The target was an HTH hxlR-type domain-containing protein from a Candidatus Lokiarchaeota archaeon. Its site was a mostly helical hydrophobic surface with charged residues along the rim.

Target sequence: MELENIPENEDKLEWHCVTNHINSTCSTECLLRSVFDLFGKKFTLLIVRLLLVNKKMRFNELEKEIGGSPKTITQRLRDLEEKGLVSRKVYNEIPIRVEYSLTEAGVALDSVFSTISKWVKLWIIK

Starting minibinder, 75 residues: SPEEENEELYKEQMQIAYDILDALAAGDNKKAKELIDKLRSKLEEFENMEEPDEDLVNTMKFFLPILEMEFMKSQ

The two are predicted to dock like this:
Amino acid sequence: MELENIPENEDKLEWHCVTNHINSTCSTECLLRSVFDLFGKKFTLLIVRLLLVNKKMRFNELEKEIGGSPKTITQRLRDLEEKGLVSRKVYNEIPIRVEYSLTEAGVALDSVFSTISKWVKLWIIK
Amino acid sequence: SPEEENEELYKEQMQIAYDILDALAAGDNKKAKELIDKLRSKLEEFENMEEPDEDLVNTMKFFLPILEMEFMKSQ
């Protein structure tokens, strides 16, 4: 009999409510965990905001605006791309040009930021 | 290192946020309220630091209202 020693923490990180839409019974809390897993990491919200404002950005432009570690920014872009919020487009030029932009799903976050900002101003910050 | 301590701060706040989601899912509104109050207190603490981490503060300002709205719905 084979025993699999799968780290329990990985199971918690793979809460799949967002990716398992076929069941359509995901709780709001399950969906929010997926959002928090992504946006609770350093620079993730800032990257999305920069791409909302600037539409398309190269990596060095993001790095300049953020001022953070290139390794961290690269990881956040990969996470956002994996979740379908950021699109990475490669242009066959010399040198090769790579641009990042928001997908339709990523652009939809603008209304979420707006709603949260209004709520914070009304109820949290006086 | 300061970078490692900073990343640990994000993990700590996110753990509180996950615990709130767990409490809401369990219907434990008393625990959810206590944890929301804790998270709100942490946000105030970080905003009032001599050199606030603006990205951390803005990240918490994104999550806290969502959690408060979910708590209000559960009443």

Binder helix 1 ran along the target from E29 past F36 to K42, while helix 3 covered target F39, L45, F113, I116 and W119. All structures and binding outcomes described here were computed, and none was measured. Below, mutated residues are the binder's, and the partners they touched are the target's.

Round 1 made K61R and L67F. K61 had grazed target I116, V120 and I125, and L67 had rested on F36. According to the structural model, the pair greatly decreased binding. R61 found no steady partner, while F67 reached L32 as well as F36. Binder I66 lost its contact with F36, so the larger ring may have crowded its neighbour.

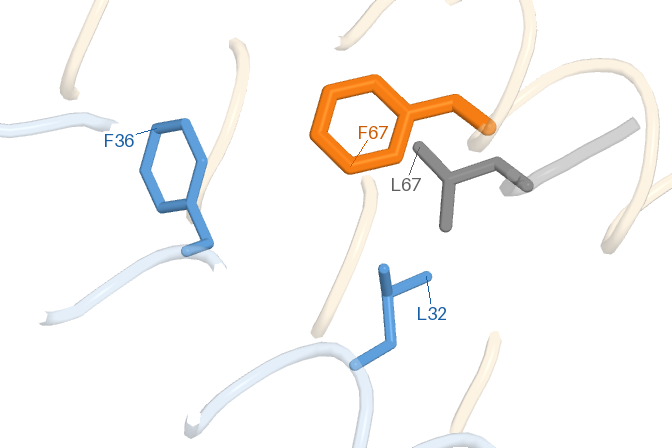
L67F is shown with the old side chain in gray, the new one in orange, and target L32 and F36 in blue. Only one of the repeated predictions is pictured each time, with dashes for its possible hydrogen bonds; only those that persist from model to model count as bonds in the text.

Round 2 combined E3Q, L24A, T59L and E70I. E3 and L24 had brushed target S69 and E29 respectively, T59 had sat against G40, and E70 against L32. With these mutations, predicted affinity fell steeply. A24 and I70 met E29 and L32, but L59 left G40 and only skimmed F39 and L45. Leucine may have fitted poorly so near the target backbone, though it was not tested alone.

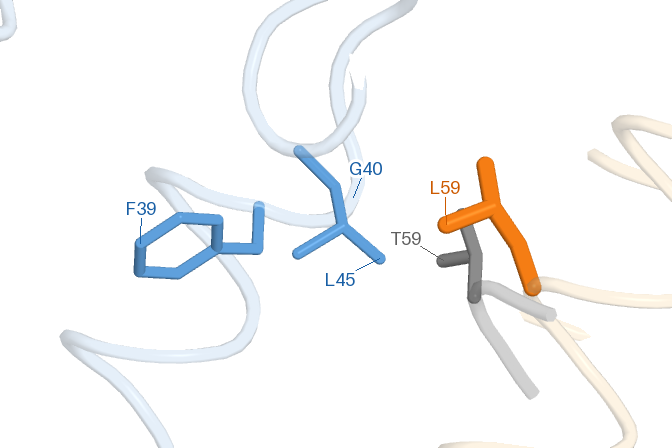
T59L is shown with target F39, G40 and L45.

Round 3 tried L21D and N58W. L21 had nestled among target E29, L32, R33 and F36, while N58 had grazed L45 and R49. Placed in the working design, the pair shifted modelled binding very unfavorably. No reliable complex emerged. Burying a carboxylate between hydrophobic residues and acidic E29 was a plausible cause, although the bulky tryptophan could have contributed.

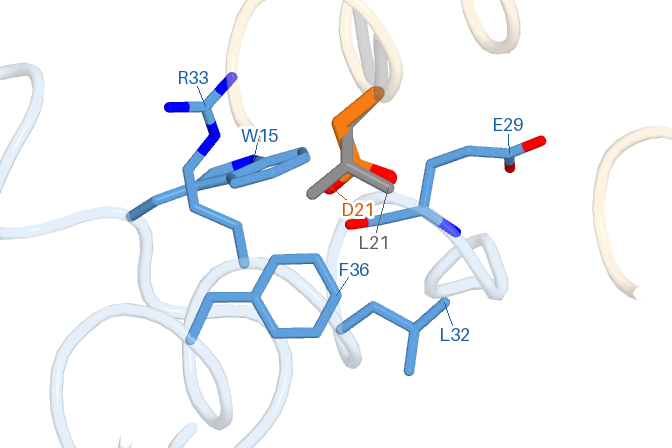
L21D is laid onto the earlier pose, with target E29, L32, R33 and F36.

Round 4 paired L21I, at that same position, with F62M. F62 had lain against target F39, L45, F113 and I116. The predicted effect on binding was unfavorable. I21 kept all four partners, whereas M62 lost I116, and binder N6 and Y10 let go of K42. Flexible methionine may have filled the hydrophobic patch less well than a flat ring.

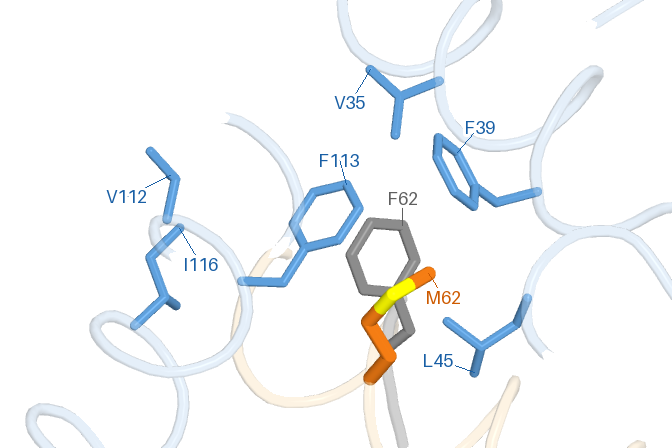
F62M is shown with target F39, L45, F113 and I116.

Round 5 made Y18F, D22E, L24I and I66V. Y18 had touched target R33 and F36 and hydrogen-bonded to D37, and D22 had formed a salt bridge with R33. L24 had brushed E29, and I66 had contacted L32, F36 and I116. The model indicated a large decrease in binding and could not place the binder with confidence. Each change was conservative, but removing a bonding hydroxyl, lengthening an acid and shrinking a hydrophobic side chain may have added up.

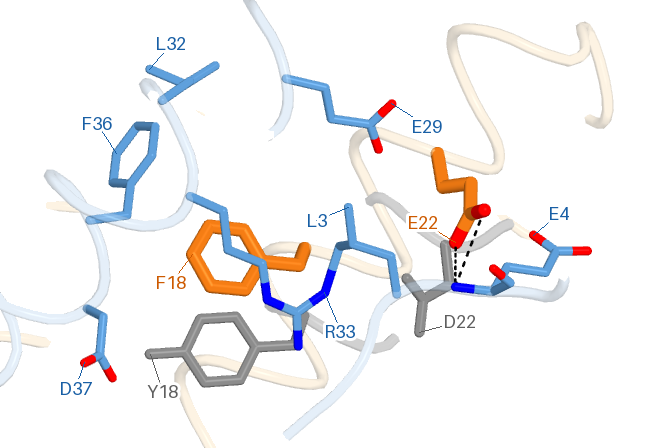
Y18F and D22E are shown with target R33, F36 and D37.

Round 6 introduced E7D and A17G. E7 had scarcely reached target T72, and A17 had sat against F36. With both mutations, predicted affinity rose, and this became the working design. D7 formed a salt bridge with K42, G17 only grazed F36, and binder A25 lost E29. The new charge pair may have outweighed the lost packing, though neither mutation was tested alone.

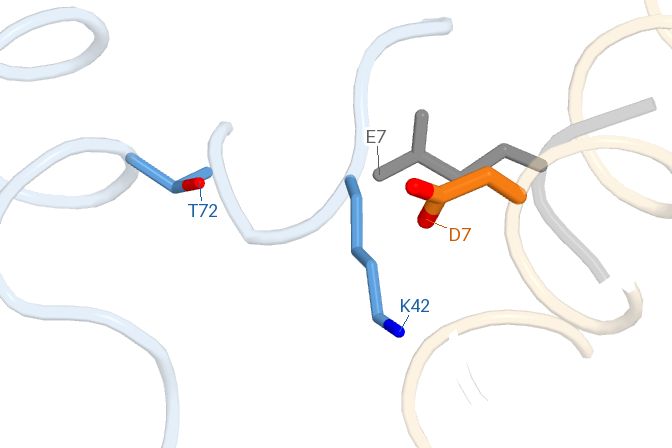
E7D is shown with target K42 and T72.

Round 7 tried F62M and P65A. In the new working design, F62 had contacted target F39, L45 and F113, and P65 had touched V120. Together they shifted computed binding sharply for the worse. A65 met S117 and V120, but M62 lost F39, and binder M14 came off F36. As in round 4, methionine covered less of the patch, which may have loosened the interface.

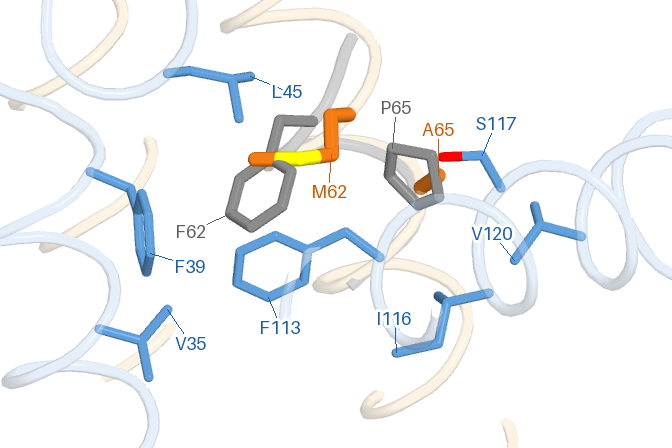
F62M and P65A are shown with target F39, L45, F113, S117 and V120.

Round 8 combined N58Y, F63Y, I66E and E68K. N58 had skimmed target L45, F63 had covered V35, F36, F39 and G40, I66 had touched I116, and E68 had touched W119. The predicted effect was strongly unfavorable, with no dependable binding geometry. A hydroxyl at 63 and a charge at 66 would both be costly to bury, which offered a likely explanation.

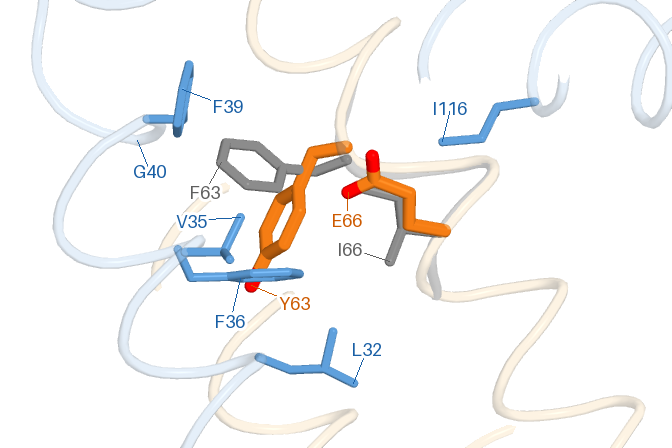
I66E and F63Y are laid onto the earlier pose, with target V35, F36, F39, G40 and I116.

Round 9 made N6Q and M69E. N6 had hydrogen-bonded to target K42, and M69 had leaned on W119. According to the model, binding decreased greatly, and the binder's position became uncertain. Glutamate was probably a poor substitute for methionine against the tryptophan ring, though the longer amide at 6 could not be cleared.

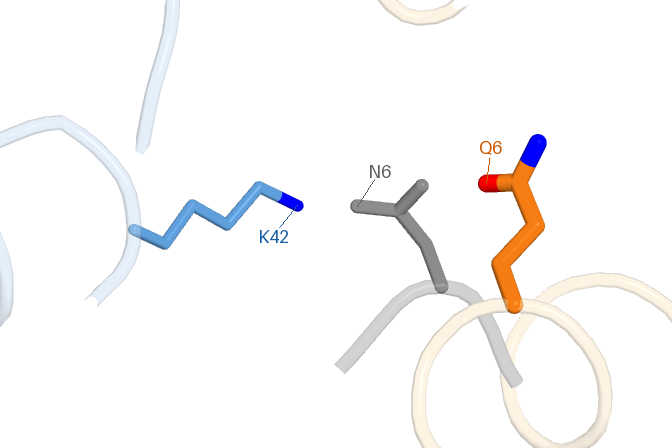
N6Q is laid onto the earlier pose, with target K42.

Round 10 tested M14N and T59F. M14 had rested on target F36 and G40, while T59 had lightly touched F39, G40 and L45. In a binder carrying both, expected affinity dropped steeply. N14 hydrogen-bonded to the G40 backbone, and F59 spread over F36, F39, G40 and L45. However, binder D55 lost F43 and F62 lost F39, suggesting that the added ring displaced useful contacts.

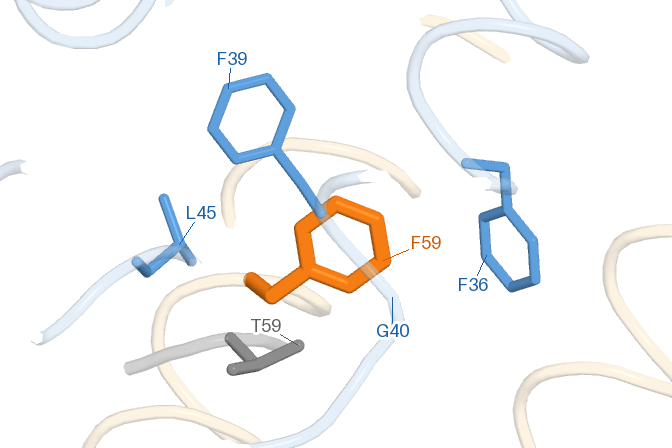
T59F is shown with target F36, F39, G40 and L45.

Round 11 brought Y10R, Y18L, E68S and E70V. Y10 had lain along target K42, Y18 had engaged F36 and D37, and E68 and E70 had touched W119 and L32 respectively. In the working design, the set shifted predicted binding very unfavorably. R10 bonded to the G40 backbone and V70 added T28. L18 met R33 and F36 but could not bond to D37, and S68 left W119, two losses that may have outweighed the gains.

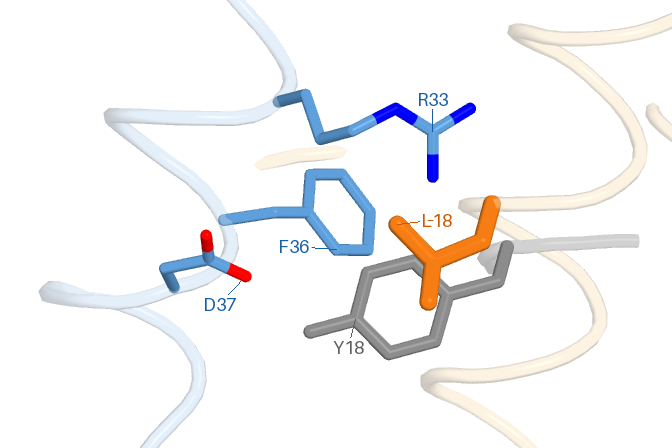
Y18L is shown with target R33, F36 and D37.

Round 12 made D7S, M14A, D55A and F62V. D7 had paired with target K42, M14 had covered F36 and G40, D55 had bonded to the F43 backbone, and F62 had contacted F39, L45 and F113. The computed effect was severely unfavorable, and no trustworthy complex formed. Trimming four contacting side chains at once probably removed too much polar and hydrophobic support.

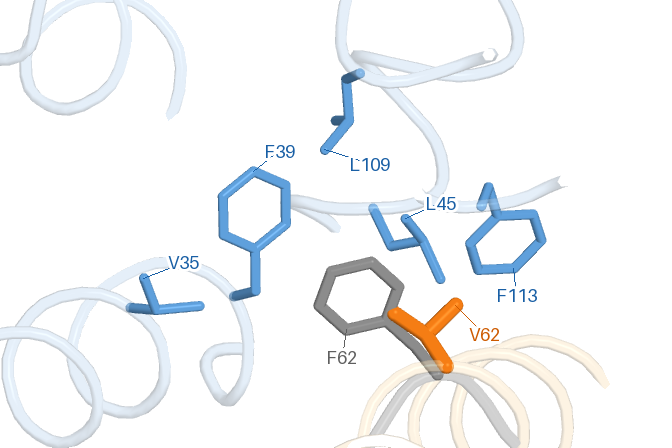
F62V is laid onto the earlier pose, with target F39, L45 and F113.

Round 13 combined G17A, L24F, L56Y and P65A. G17 had grazed target F36, L24 and L56 had lacked steady partners, and P65 had touched V120. According to the model, binding increased, and all four were carried into the working design. A17 regained F36, F24 reached E29 and Y56 lay against K42, while A65 made only light contacts. Binder Y10 moved from K42 to the G40 backbone, and N6 and D7 lost their bonds to K42. Broader aromatic packing at the rim may have compensated, but no single mutation could be credited.

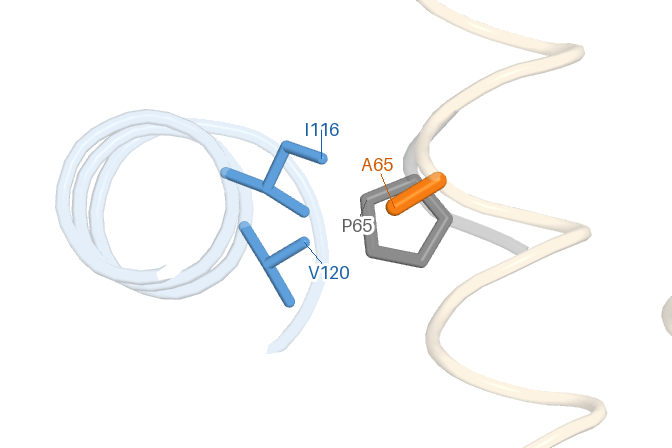
P65A is shown with target I116 and V120.

Round 14 tried N58D and E70K. N58 had brushed target L45, and E70 had rested on T28. With this pair, predicted affinity held roughly steady, and the working design was unchanged. D58 grazed L45 and R49, while K70 kept T28 and formed a salt bridge with E29. That bridge may have been too exposed to water to add much.

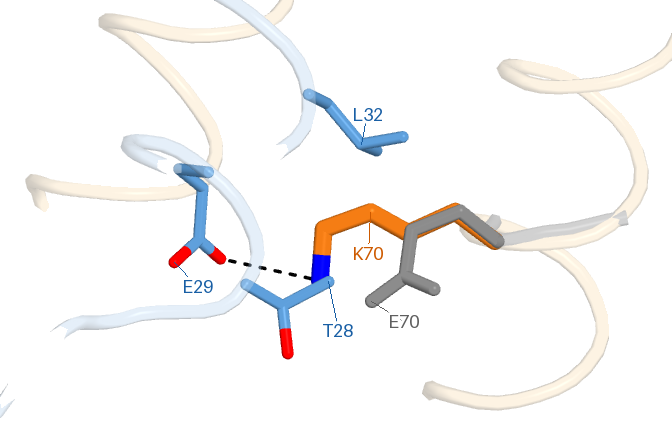
E70K is shown with target T28, E29 and L32.

Round 15 paired F62M with E70K. F62 had contacted target L45, F113 and I116, and E70 had touched T28. Placed in the working design, they shifted modelled binding far downward. The binder moved, M62 lost L45 and binder F24 left E29, although K70 again bridged to E29. Since E70K had been tolerated in round 14, methionine was the likelier cause.

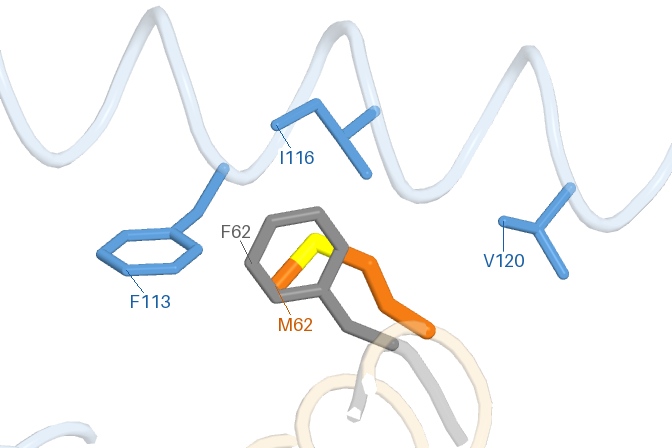
F62M is shown with target F113, I116 and V120, with the old binder laid onto the new pose.

Round 16 made A25G and N58D. A25 had sat against target E29, and N58 had skimmed L45. The predicted effect was essentially null, and neither was kept. G25 scarcely reached E29, and D58 again grazed L45 and R49, suggesting that these peripheral contacts contributed little.

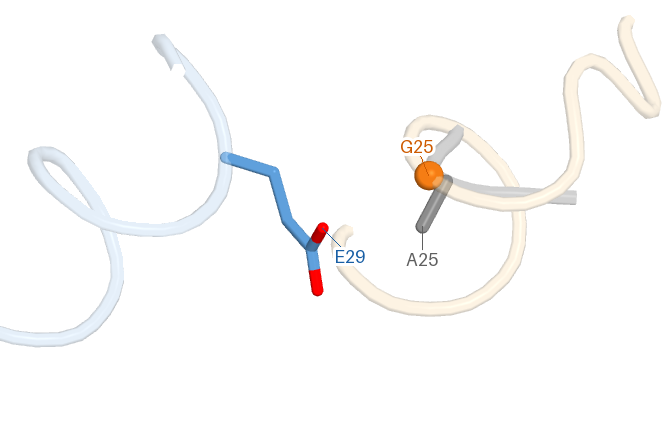
A25G is shown with target E29.

Round 17 combined F24W, D55L, A65Q and E68D. F24 had touched target E29, D55 had held F43 through packing and a backbone hydrogen bond, A65 had brushed I116, W119 and V120, and E68 had leaned on W119. The model showed a large decrease in binding. In a shifted pose, W24 added T28 and Q65 met W119, but D68 lost contact and L55 turned to L45 and R49. Leucine's side chain could not replace the bond to F43, which may have helped unseat the binder.

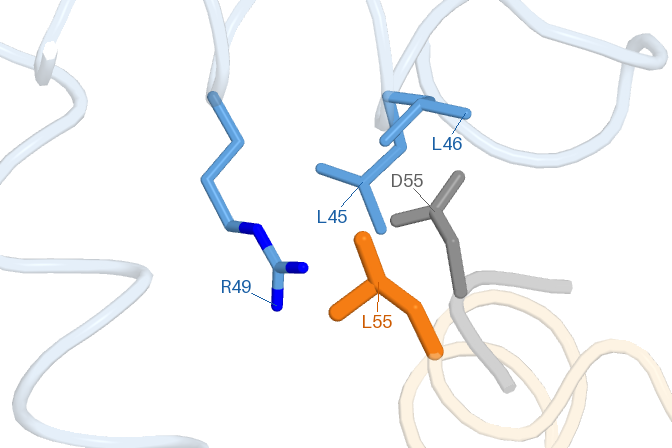
D55L is shown with target L45, L46 and R49, with the old binder laid onto the new pose.

Round 18 tested F62M and K73A. F62 had covered target L45, F113 and I116, while K73 had no steady partner. With both in place, expected affinity fell sharply. The binder shifted, and M62 touched I116 and W119, leaving L45 and F113. A73 stayed off the target too, so suspicion fell on the missing ring, although an indirect effect of K73A remained possible.

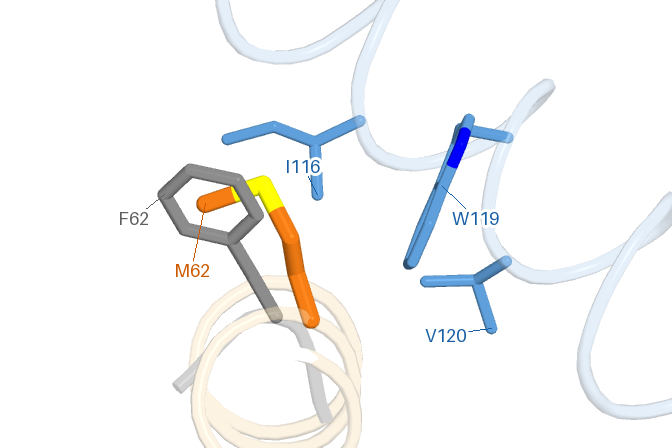
F62M is shown with target I116, W119 and V120, with the old binder laid onto the new pose.

Round 19 made D55Y, N58D, L67D and M69L. D55 had bonded to target F43, N58 had grazed L45, L67 had rested on F36, and M69 on I116 and W119. The set shifted predicted binding very unfavorably. Y55 touched K42, F43 and L46, but its hydrogen bond went to the backbone of the target's I66. L69 kept only W119, and D67 put a charge against F36, a mismatch that probably contributed.

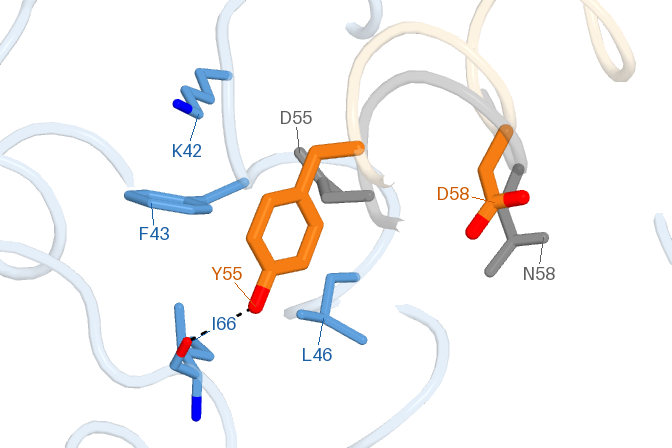
D55Y and N58D are shown with target K42, F43, L46 and I66.

The best design overall came from round 13. It differed from the start by E7D, L24F, L56Y and P65A, with position 17 back at alanine. It was predicted to bind better than the start, and its interface was modelled with confidence.

Final sequence: SPEEENDELYKEQMQIAYDILDAFAAGDNKKAKELIDKLRSKLEEFENMEEPDEDYVNTMKFFLAILEMEFMKSQ

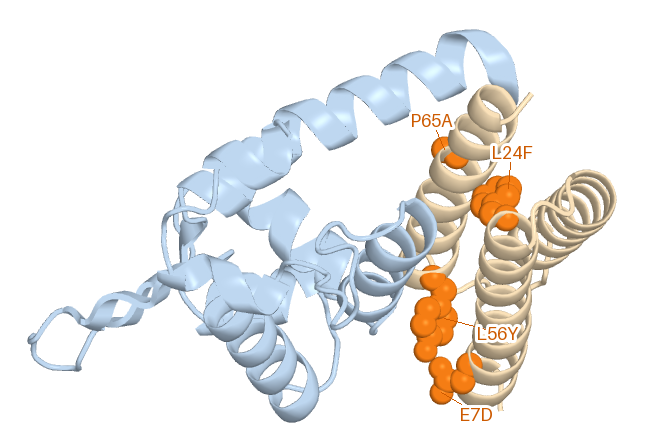
The final complex is shown with the target in pale blue, the binder in pale orange, and side chains that differ from the start as orange spheres.

The predictions favored a hydrophobic centre, with binder A17, L21, F63 and L67 around target F36, I66 against L32 and I116, and M69 against I116 and W119. They favored phenylalanine at 62, facing target L45, F113 and I116. Every variant with methionine or valine there fared worse, though each carried other mutations. Around this centre, the preferred designs kept binder Y18 hydrogen-bonded to D37, D22 paired with R33, D55 bonded to the F43 backbone, and the long E68 side chain on W119. At the rim, the best design placed aromatic Y10, F24 and Y56 against target G40, E29 and K42 respectively.

The predictions disfavored combinations that put acids at binder positions 21, 66, 67 or 69, enlarged T59, or removed the hydrogen bonds at 18 and 55. Extra salt bridges at the rim seemed optional, since the one from D7 disappeared in the best design and the one from K70 came with no clear gain. Because mutations were always tested in groups, these preferences remained inferences, but added contacts were generally not enough to offset a disturbed centre.